The binder covers a surface of the Enterococcus penicillinase repressor where helices lie beside β-strands, offering both side chains to pack against and exposed backbone to pair with.

Target sequence: MRSLTRKELEILSVFWKNPTKELYVKDVIQSATKLNKNTVPVVIKKLADEGFLKPSSVQKVGKTFAQYYLANVSEDEYIASQFSRKGRQNLFAAFIQKDAKKEELEDLAELLQKKLEQLNEE

Starting binder, a nanobody: EVQLVESGGGLVQPGGSLRLSCAASGFTFGLKSVIGWVRRAPGKGEELVAPIEPRIGTTSYADSVKGRFTISADISKNTAYLQMNSLRVEDTAVYYCARLLFDVYTGSFGFDYWGQGTLVTVSS

In silico complex, binder last:
């Protein structure tokens, strides 16, 4: 998965704030106030063509039919894709060693145990 | 000259099915063209039922028809289809096949060519 530009990340972040909410070009323009309003539509089209966004529905807005989108790649999926396997392992280890709270470690231990059980059943 | 010719309309009972066809000429499906079915019911404006990108098969259905209607295209016949199942009285309308242009700056579809329309009547 390629690295996104600053403009692309700003736009995609609008979708990640409410991942179940469909957005139309003008919704994104209103939220991405730092970007030129003529840039936003072009970047949305590019992100959709490349699979970071997906078309979700077509709805009547005034006299036209607007294309609505959802994020097709979650924030977590994007971030994980920007690291090598080793880099992801190092970041995870640093979180455990330096940042994680007890409750977070307990949750992670449960996830790890469930995954290991799943793999043993394959 | 671009032409779009619809067929397959008619009278059907609620719960029934119809298959509409849209034969295109004067342009080739899948070469930068998006085809859509639009309907006009009495007293209502236009509703885009579904656009289709014929080469990829990508579409996005209107909520009112989602799960009941299926759009498809046969590039070799230069024809688009609308399979309408579980028809309701509210589906009564003139159905048009249209060639659509996406305006990237507005994020909206506009229409440049329309067929003559085919009437679908759903009643007991």
């Amino acid at each position: 998965m390629r690295s996104l530009t600053r403009k692309e990340l700003e736009i995609l972040s609008v979708f990640w704030k409410n991942p179940t909410k469909e957005l139309y070009v003008k919704d994104v323009i209103q939220s991405a106030t730092k970007l030129n309003k003529n840039t936003v539509p072009v970047v949305i089209k590019k992100l959709a063509d490349e699979g970071f966004l997906k078309p979700s529905s077509v709805q009547k807005v005034g006299k036209t039919f607007a294309q609505y989108y959802l994020a097709n790649v979650s924030e977590d999926e994007y971030i994980a894709s920007q690291f090598s396997r080793k880099g992801r392992q190092n970041l995870f280890a640093a979180f455990i060693q330096k940042d994680a709270k007890k409750e977070e470690l307990e949750d992670l231990a449960e996830l790890l145990q469930k995954k290991l059980e799943q793999l043993n059943e394959e | 000259e671009v032409q779009l010719v619809e067929s397959g309309g008619g009278l059907v009972q609620p719960g029934g099915s119809l298959r509409l066809s849209c034969a295109a000429s004067g342009f080739t499906f899948g070469l930068k063209s998006v085809i859509g079915w639009v309907r006009r019911a009495p007293g209502k404006g236009e509703e885009l039922v579904a656009p289709i990108e014929p080469r990829i098969g990508t579409t996005s259905y209107a909520d009112s028809v989602k799960g009941r209607f299926t759009i498809s295209a046969d590039i070799s016949k230069n024809t688009a289809y609308l399979q309408m199942n579980s028809l309701r009285v509210e589906d009564t309308a003139v159905y048009y096949c249209a060639r659509l242009l996406f305006d990237v700056y507005t994020g909206s579809f506009g229409f440049d060519y329309w067929g003559q329309g085919t009437l679908v009547t759903v009643s007991s």

In the binder's CDR3, Phe102, Val104 and Tyr105 cover the target helix bearing Val42 and Lys45, while Gly107 and Phe109 pair with a target strand. Framework Leu48 and CDR2 Pro51 rest against target Val58. All structures here are computed rather than measured, as is every verdict on whether a swap strengthens, weakens or maintains binding. Each candidate is made from, and compared with, the best design so far, the incumbent. Swapped residues are always the binder's.

## Candidate 1: positions 107, 108 and 109

This candidate has isoleucine in place of Gly107, threonine in place of Ser108 and histidine in place of Phe109. Gly107 and Phe109 form backbone hydrogen bonds with target Gln67 and Phe65 respectively, Ser108 bonds to target Thr64, and the Phe109 ring lies against target Val58 and Gln67. Predicted affinity falls sharply. No reliable binding arrangement emerges, perhaps because the whole strand-pairing segment is altered at once.

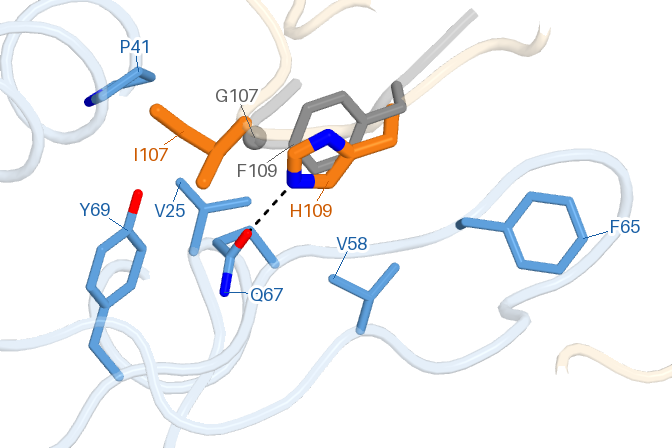
Histidine at 109 and isoleucine at 107 near target Val58, Phe65 and Gln67, with old side chains gray, new ones orange and target residues blue. These views use one predicted model apiece and draw its polar contacts as dashes; the discussion ignores those that don't recur across predictions.

## Candidate 2: positions 101 and 106

CDR3 takes isoleucine in place of Leu101, which has no lasting target contact, and arginine in place of Thr106, which grazes target Val25. Predicted affinity rises, and both swaps are carried forward. Neither new residue gains a contact, but binder Tyr105 now also reaches target Asn38, so the benefit may come indirectly from how the loop sits.

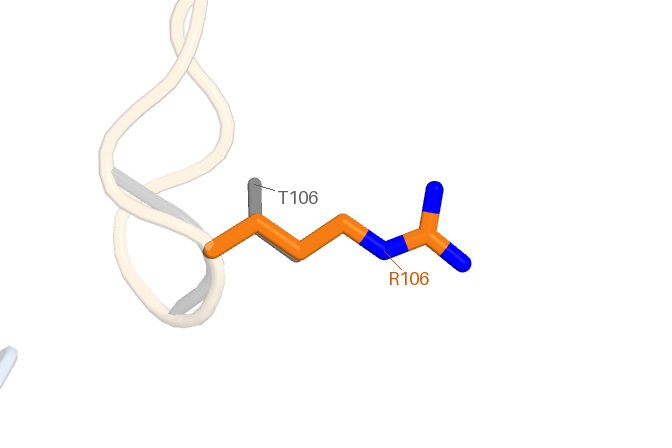
Arginine in place of Thr106, with no target residue near enough to draw.

## Candidate 3: positions 105 and 107

Valine in place of Tyr105 accompanies leucine in place of Gly107. The tyrosine covers target Asn38 and Val42, and the glycine pairs with target Gln67. There is a large fall in predicted affinity, and the binder cannot be placed with confidence. Valine lacks the ring's reach and leucine lacks glycine's backbone freedom; either could be responsible.

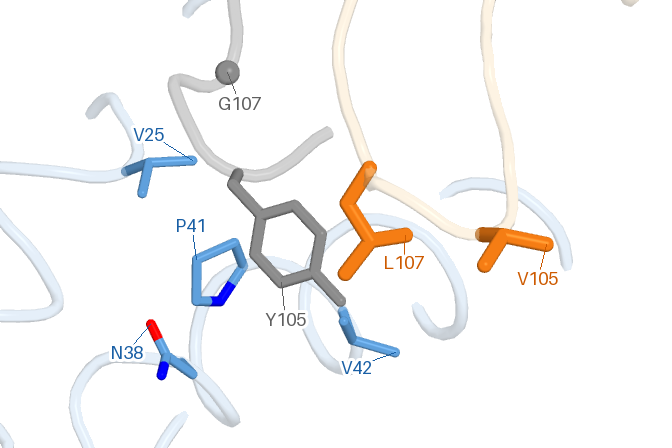
Leucine at 107 and valine at 105, laid onto the earlier pose near target Val25, Asn38 and Val42.

## Candidate 4: positions 58 and 105

Here the binder carries leucine in place of Thr58, which sits against target Pro55, and aspartate in place of Tyr105, the partner of target Asn38 and Val42. Predicted affinity falls steeply, leaving no dependable complex. A short, charged side chain is probably a poor cover for the target's nonpolar valine, although the swaps are not separated.

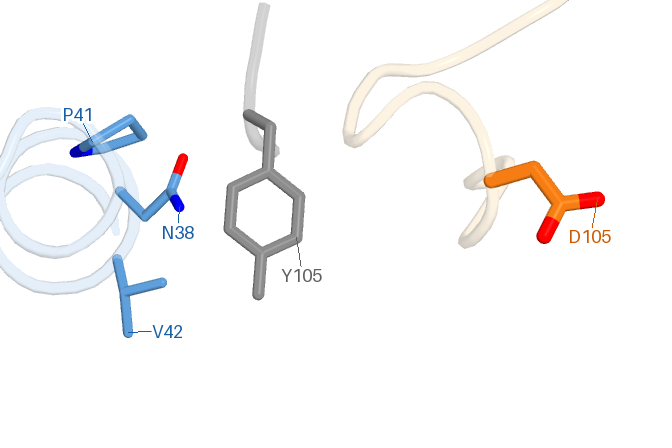
Aspartate at 105, overlaid on the earlier pose beside target Asn38, Pro41 and Val42.

## Candidate 5: positions 56 and 58

CDR2 receives histidine in place of Ile56, which brushes target Asp49, and tyrosine in place of Thr58, which meets target Pro55. Predicted affinity falls. Neither ring holds a steady contact. The binder also loses the Glu53 salt bridge to target Lys45, the Tyr61 backbone bond to target Val58 and the packing of Phe109 against target Gln67, suggesting that the added bulk shifts it.

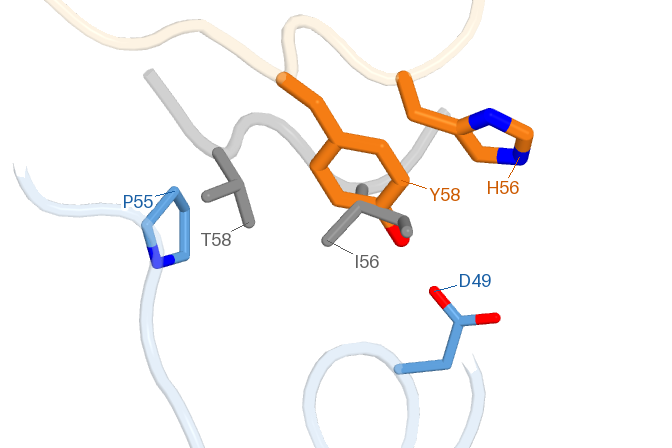
Tyrosine at 58 and histidine at 56, with target Asp49 and Pro55.

## Candidate 6: positions 102 and 105

The swaps are leucine in place of Phe102 and glutamine in place of Tyr105. The first ring lies against target Lys45 and Gln67, the second against target Asn38 and Val42. Predicted affinity falls far below the incumbent's. No trustworthy structure results, but losing both flat aromatic faces from the target helix is a plausible cause.

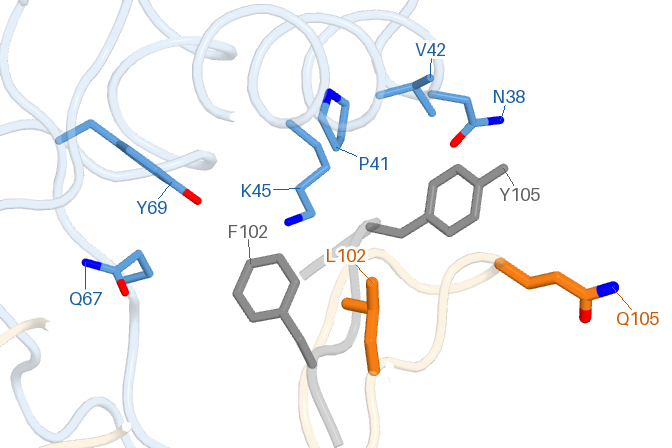
Leucine at 102 and glutamine at 105, laid onto the earlier pose near target Val42, Lys45 and Gln67.

## Candidate 7: positions 53, 104 and 109

This candidate combines tyrosine in place of Glu53, isoleucine in place of Val104 and histidine in place of Phe109. Glu53 forms a salt bridge with target Lys45, though it lies near the like-charged target Asp49. Val104 contacts target Pro41, Val42 and Lys45, and Phe109 spans target Val58 and Gln67.

The result is a fall in predicted affinity. Tyr53 only skims target Gln67, Ile104 loses target Lys45, and binder Tyr61 loses its backbone bond. His109 keeps its strand pairing and target Val58, but hydrogen-bonds to target Gln67 instead of packing there. Weaker engagement of the lysine may explain part of the cost.

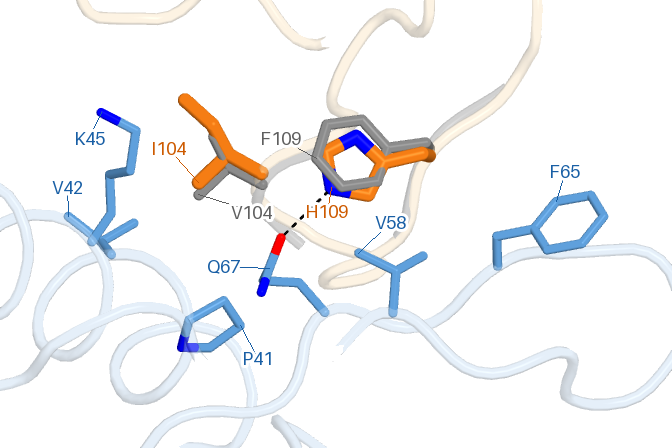
Histidine at 109 and isoleucine at 104, with target Pro41, Val42, Val58 and Gln67.

## Candidate 8: positions 31 and 58

Isoleucine in place of Leu31, a CDR1 residue without steady target contact, is paired with leucine in place of Thr58, the neighbour of target Pro55. Predicted affinity rises, making this the incumbent. Ile31 gains no contact, and Leu58 still meets the proline, whose nonpolar ring may suit leucine better than threonine. The result also points to Asp105 as the likelier liability in candidate 4.

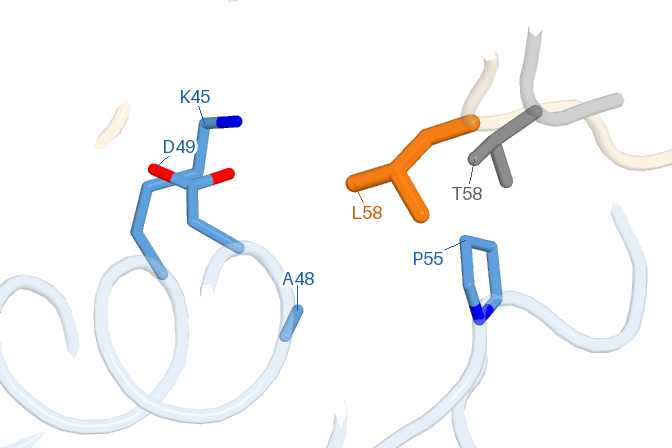
Leucine at 58, with target Lys45, Ala48, Asp49 and Pro55.

## Candidate 9: positions 105 and 109

The binder now has leucine in place of Tyr105 and isoleucine in place of Phe109, replacing the rings on target Asn38 and Val42 and on target Val58 and Gln67. Predicted affinity falls heavily, and no convincing placement is found. Both replacements are hydrophobic, so ring shape or size probably matters in at least one position.

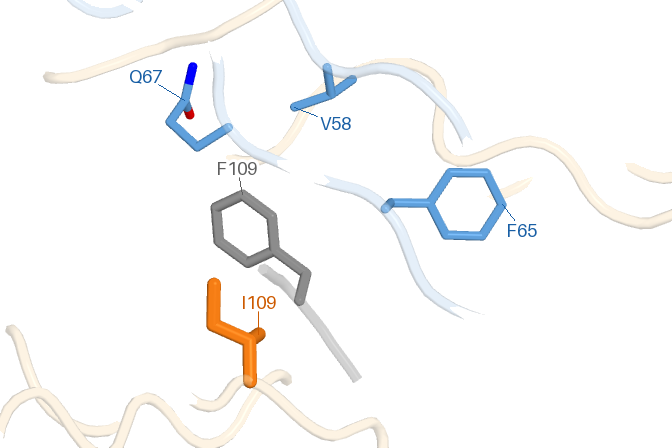
Isoleucine at 109, overlaid on the earlier pose beside target Val58, Phe65 and Gln67.

## Candidate 10: positions 105, 107 and 111

Aspartate in place of Tyr105 comes with proline in place of Gly107 and isoleucine in place of Phe111. The old residues meet, in turn, target Asn38 and Val42, the target Gln67 backbone, and target Phe65. A steep fall in predicted affinity follows, with no reliable complex. Proline stiffens the backbone and has no amide hydrogen, which could hinder strand pairing and compound the loss of tyrosine.

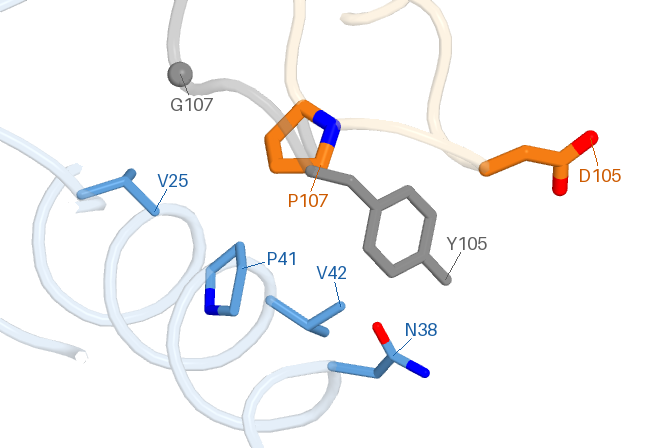
Aspartate at 105 and proline at 107, laid onto the earlier pose near target Val25, Asn38 and Val42.

## Candidate 11: positions 56, 58 and 102

This candidate has asparagine in place of Ile56, tyrosine in place of Leu58 and glutamate in place of Phe102. Ile56 lightly contacts target Asp49, Leu58 rests on target Pro55, and Phe102 covers target Lys45 and Gln67. Predicted affinity falls sharply, and the binder's position becomes uncertain. Any attraction between glutamate and the lysine apparently fails to offset the lost ring or the altered CDR2.

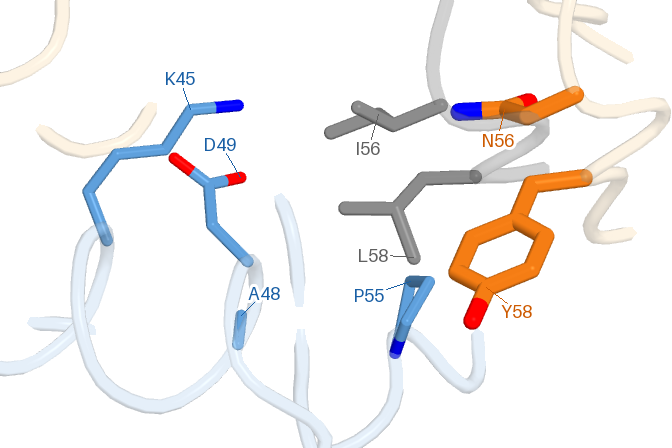
Tyrosine at 58 and asparagine at 56, with target Lys45, Asp49 and Pro55.

## Candidate 12: positions 107 and 109

Tryptophan in place of Gly107 and glutamine in place of Phe109 change the residues paired with the backbones of target Gln67 and Phe65. Predicted affinity falls by a wide margin. No credible arrangement remains, possibly because tryptophan restricts the loop while polar glutamine covers target Val58 poorly.

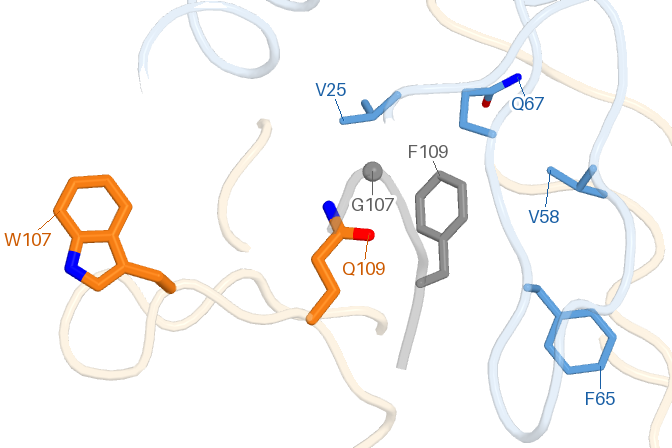
Tryptophan at 107 and glutamine at 109, overlaid on the earlier pose near target Val58, Phe65 and Gln67.

## Candidate 13: positions 59 and 108

Glycine in place of Thr59 is joined by tyrosine in place of Ser108. In the incumbent, Thr59 grazes target Pro55, and Ser108 lightly touches target Thr64 through Gln67. The fall in predicted affinity is large, and no pose is dependable. Such faint contacts do not explain it, though tyrosine might crowd the strand or glycine loosen CDR2.

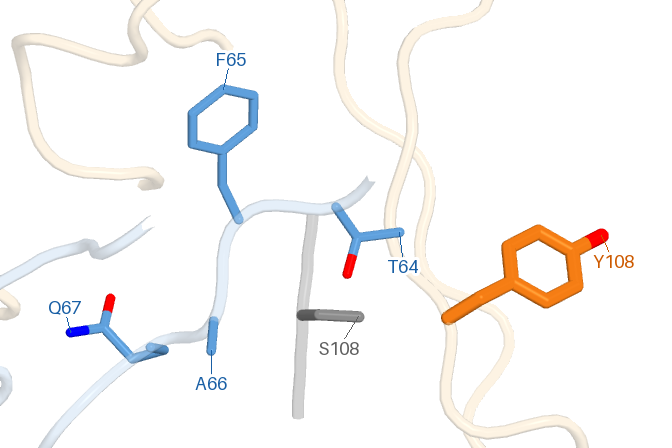
Tyrosine at 108, laid onto the earlier pose beside target Thr64, Phe65, Ala66 and Gln67.

## Candidate 14: positions 107 and 109

The residues paired with target Gln67 and Phe65 change again, with tyrosine in place of Gly107 and methionine in place of Phe109. Predicted affinity falls greatly. The binder is modelled on a different surface, with Tyr107 against target Arg88 and Phe92 and bonded to the target Gln89 backbone, and Met109 against target Phe83, Arg88 and Leu91. This more likely reflects loss of the original fit than a useful second site.

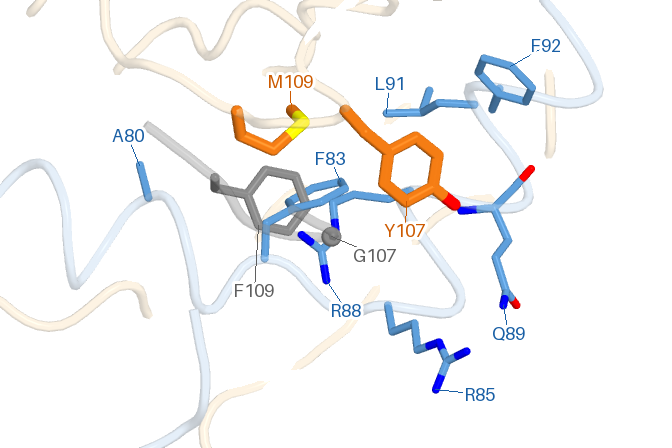
Methionine at 109 and tyrosine at 107, with the earlier binder superimposed, near target Phe83, Arg88 and Phe92.

## Candidate 15: positions 51, 53 and 105

The swaps are arginine in place of Pro51, leucine in place of Glu53 and aspartate in place of Tyr105. Pro51 rests on target Val58, Glu53 pairs with target Lys45, and Tyr105 covers target Asn38 and Val42. Predicted affinity falls steeply, without a clear bound structure. Putting charges at two packing positions while removing a salt bridge offers several possible causes.

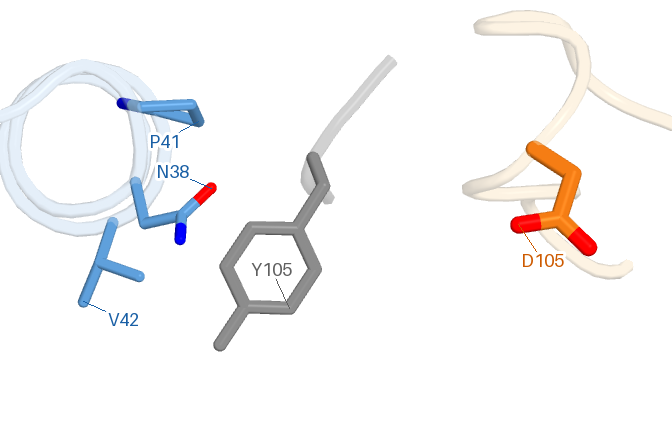
Aspartate at 105, set on the earlier pose with target Asn38, Pro41 and Val42.

## Candidate 16: positions 31, 110 and 111

Leucine returns in place of Ile31, alongside asparagine in place of Gly110 and valine in place of Phe111. Of the old residues, only Phe111 has a steady partner, target Phe65. Predicted affinity rises, and all three swaps enter the incumbent.

Leu31 has no steady contact, while Asn110 and Val111 merely brush target Thr64 and Phe65 respectively. Elsewhere, binder Glu46 gains a salt bridge with target Lys60 and binder Arg106 a backbone hydrogen bond to target Tyr24, while binder Ser60 stops packing against target Ser57. A resettling of the binder that permits these polar contacts may explain the gain.

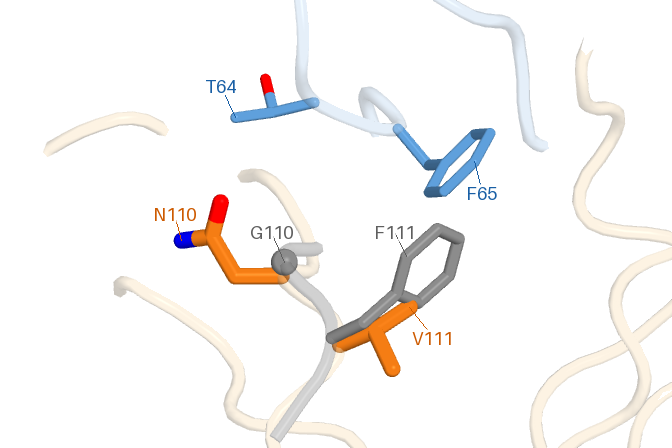
Valine at 111 and asparagine at 110, with target Thr64 and Phe65.

## Candidate 17: positions 59, 102 and 107

This candidate has arginine in place of Thr59, glutamine in place of Phe102 and tryptophan in place of Gly107. Thr59 skims target Pro55, Phe102 covers target Lys45 and Gln67, and Gly107 pairs with the latter's backbone. Predicted affinity falls sharply.

Trp107 keeps that pairing, packs against target Tyr24, Val25, Pro41, Ile44 and Tyr69, and bonds to the target Pro41 backbone. Arg59 still skims the same proline as Thr59 did. However, Gln102 retains only target Lys45, binder Val104 loses target Pro41, and binder Ser108 loses its bond to target Thr64. The tryptophan may win its contacts at its neighbours' expense, though the missing Phe102 ring could matter as much.

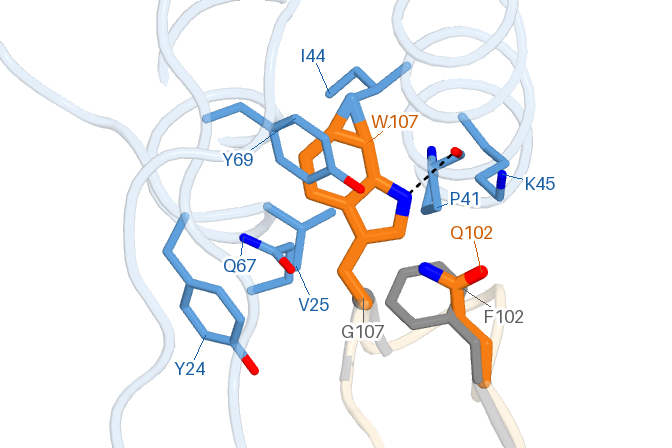
Tryptophan at 107 and glutamine at 102, with target Tyr24, Pro41, Lys45 and Gln67.

## Candidate 18: positions 104 and 105

Proline in place of Val104 and aspartate in place of Tyr105 alter the pair covering target Asn38, Pro41, Val42 and Lys45. Predicted affinity falls far below the incumbent's. Both new residues only graze target Val25 and Pro41, and binder Phe102 loses target Gln67, suggesting that the loop no longer lies snugly on the helix.

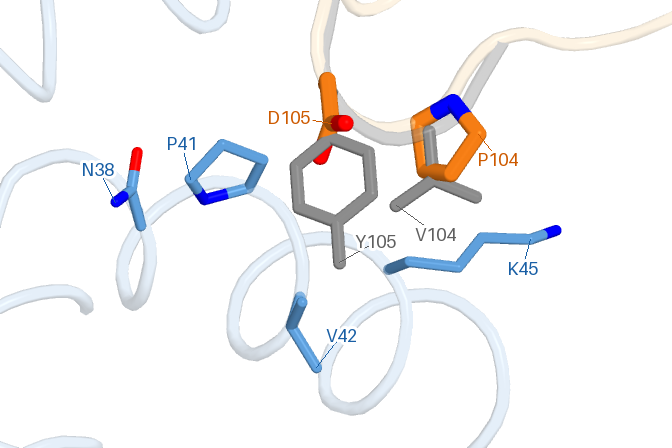
Aspartate at 105 and proline at 104, with target Asn38, Pro41, Val42 and Lys45.

## The resulting design and the target's preferences

The best design overall is candidate 16: EVQLVESGGGLVQPGGSLRLSCAASGFTFGLKSVIGWVRRAPGKGEELVAPIEPRIGLTSYADSVKGRFTISADISKNTAYLQMNSLRVEDTAVYYCARLIFDVYRGSFNVDYWGQGTLVTVSS

It differs from the start by Leu58, Ile101, Arg106, Asn110 and Val111. Its predicted affinity is far higher, and its interface is modelled with confidence.

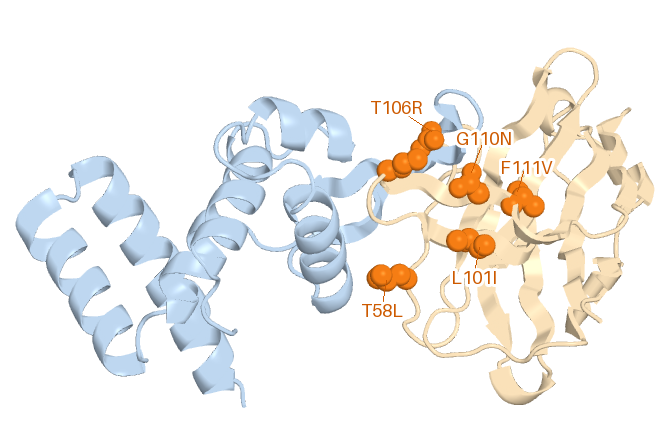
The whole final complex, with the target pale blue, the binder pale orange and side chains that differ from the start as orange spheres.

Because swaps always come in groups, preferences at single positions are inferences. The predictions favor a CDR3 that holds both helix and strand. On the helix, this means aromatic residues at binder positions 102 and 105 and a compact valine at 104, together covering target Asn38, Pro41, Val42 and Lys45. On the strand, it means glycine at 107, a small hydrogen-bonding serine at 108 and phenylalanine at 109, preserving backbone pairing with target Phe65 and Gln67.

Around this core, the favored binder keeps nonpolar Leu48 and Pro51 on target Val58, leucine rather than tyrosine at 58 on target Pro55, and glutamates at 46 and 53 facing target Lys60 and Lys45. Gains come with changes at the margins, where position 111 need not be aromatic. The predictions argue against shrinking or charging the core aromatic residues, and against giving position 107 a side chain, even one that adds contacts.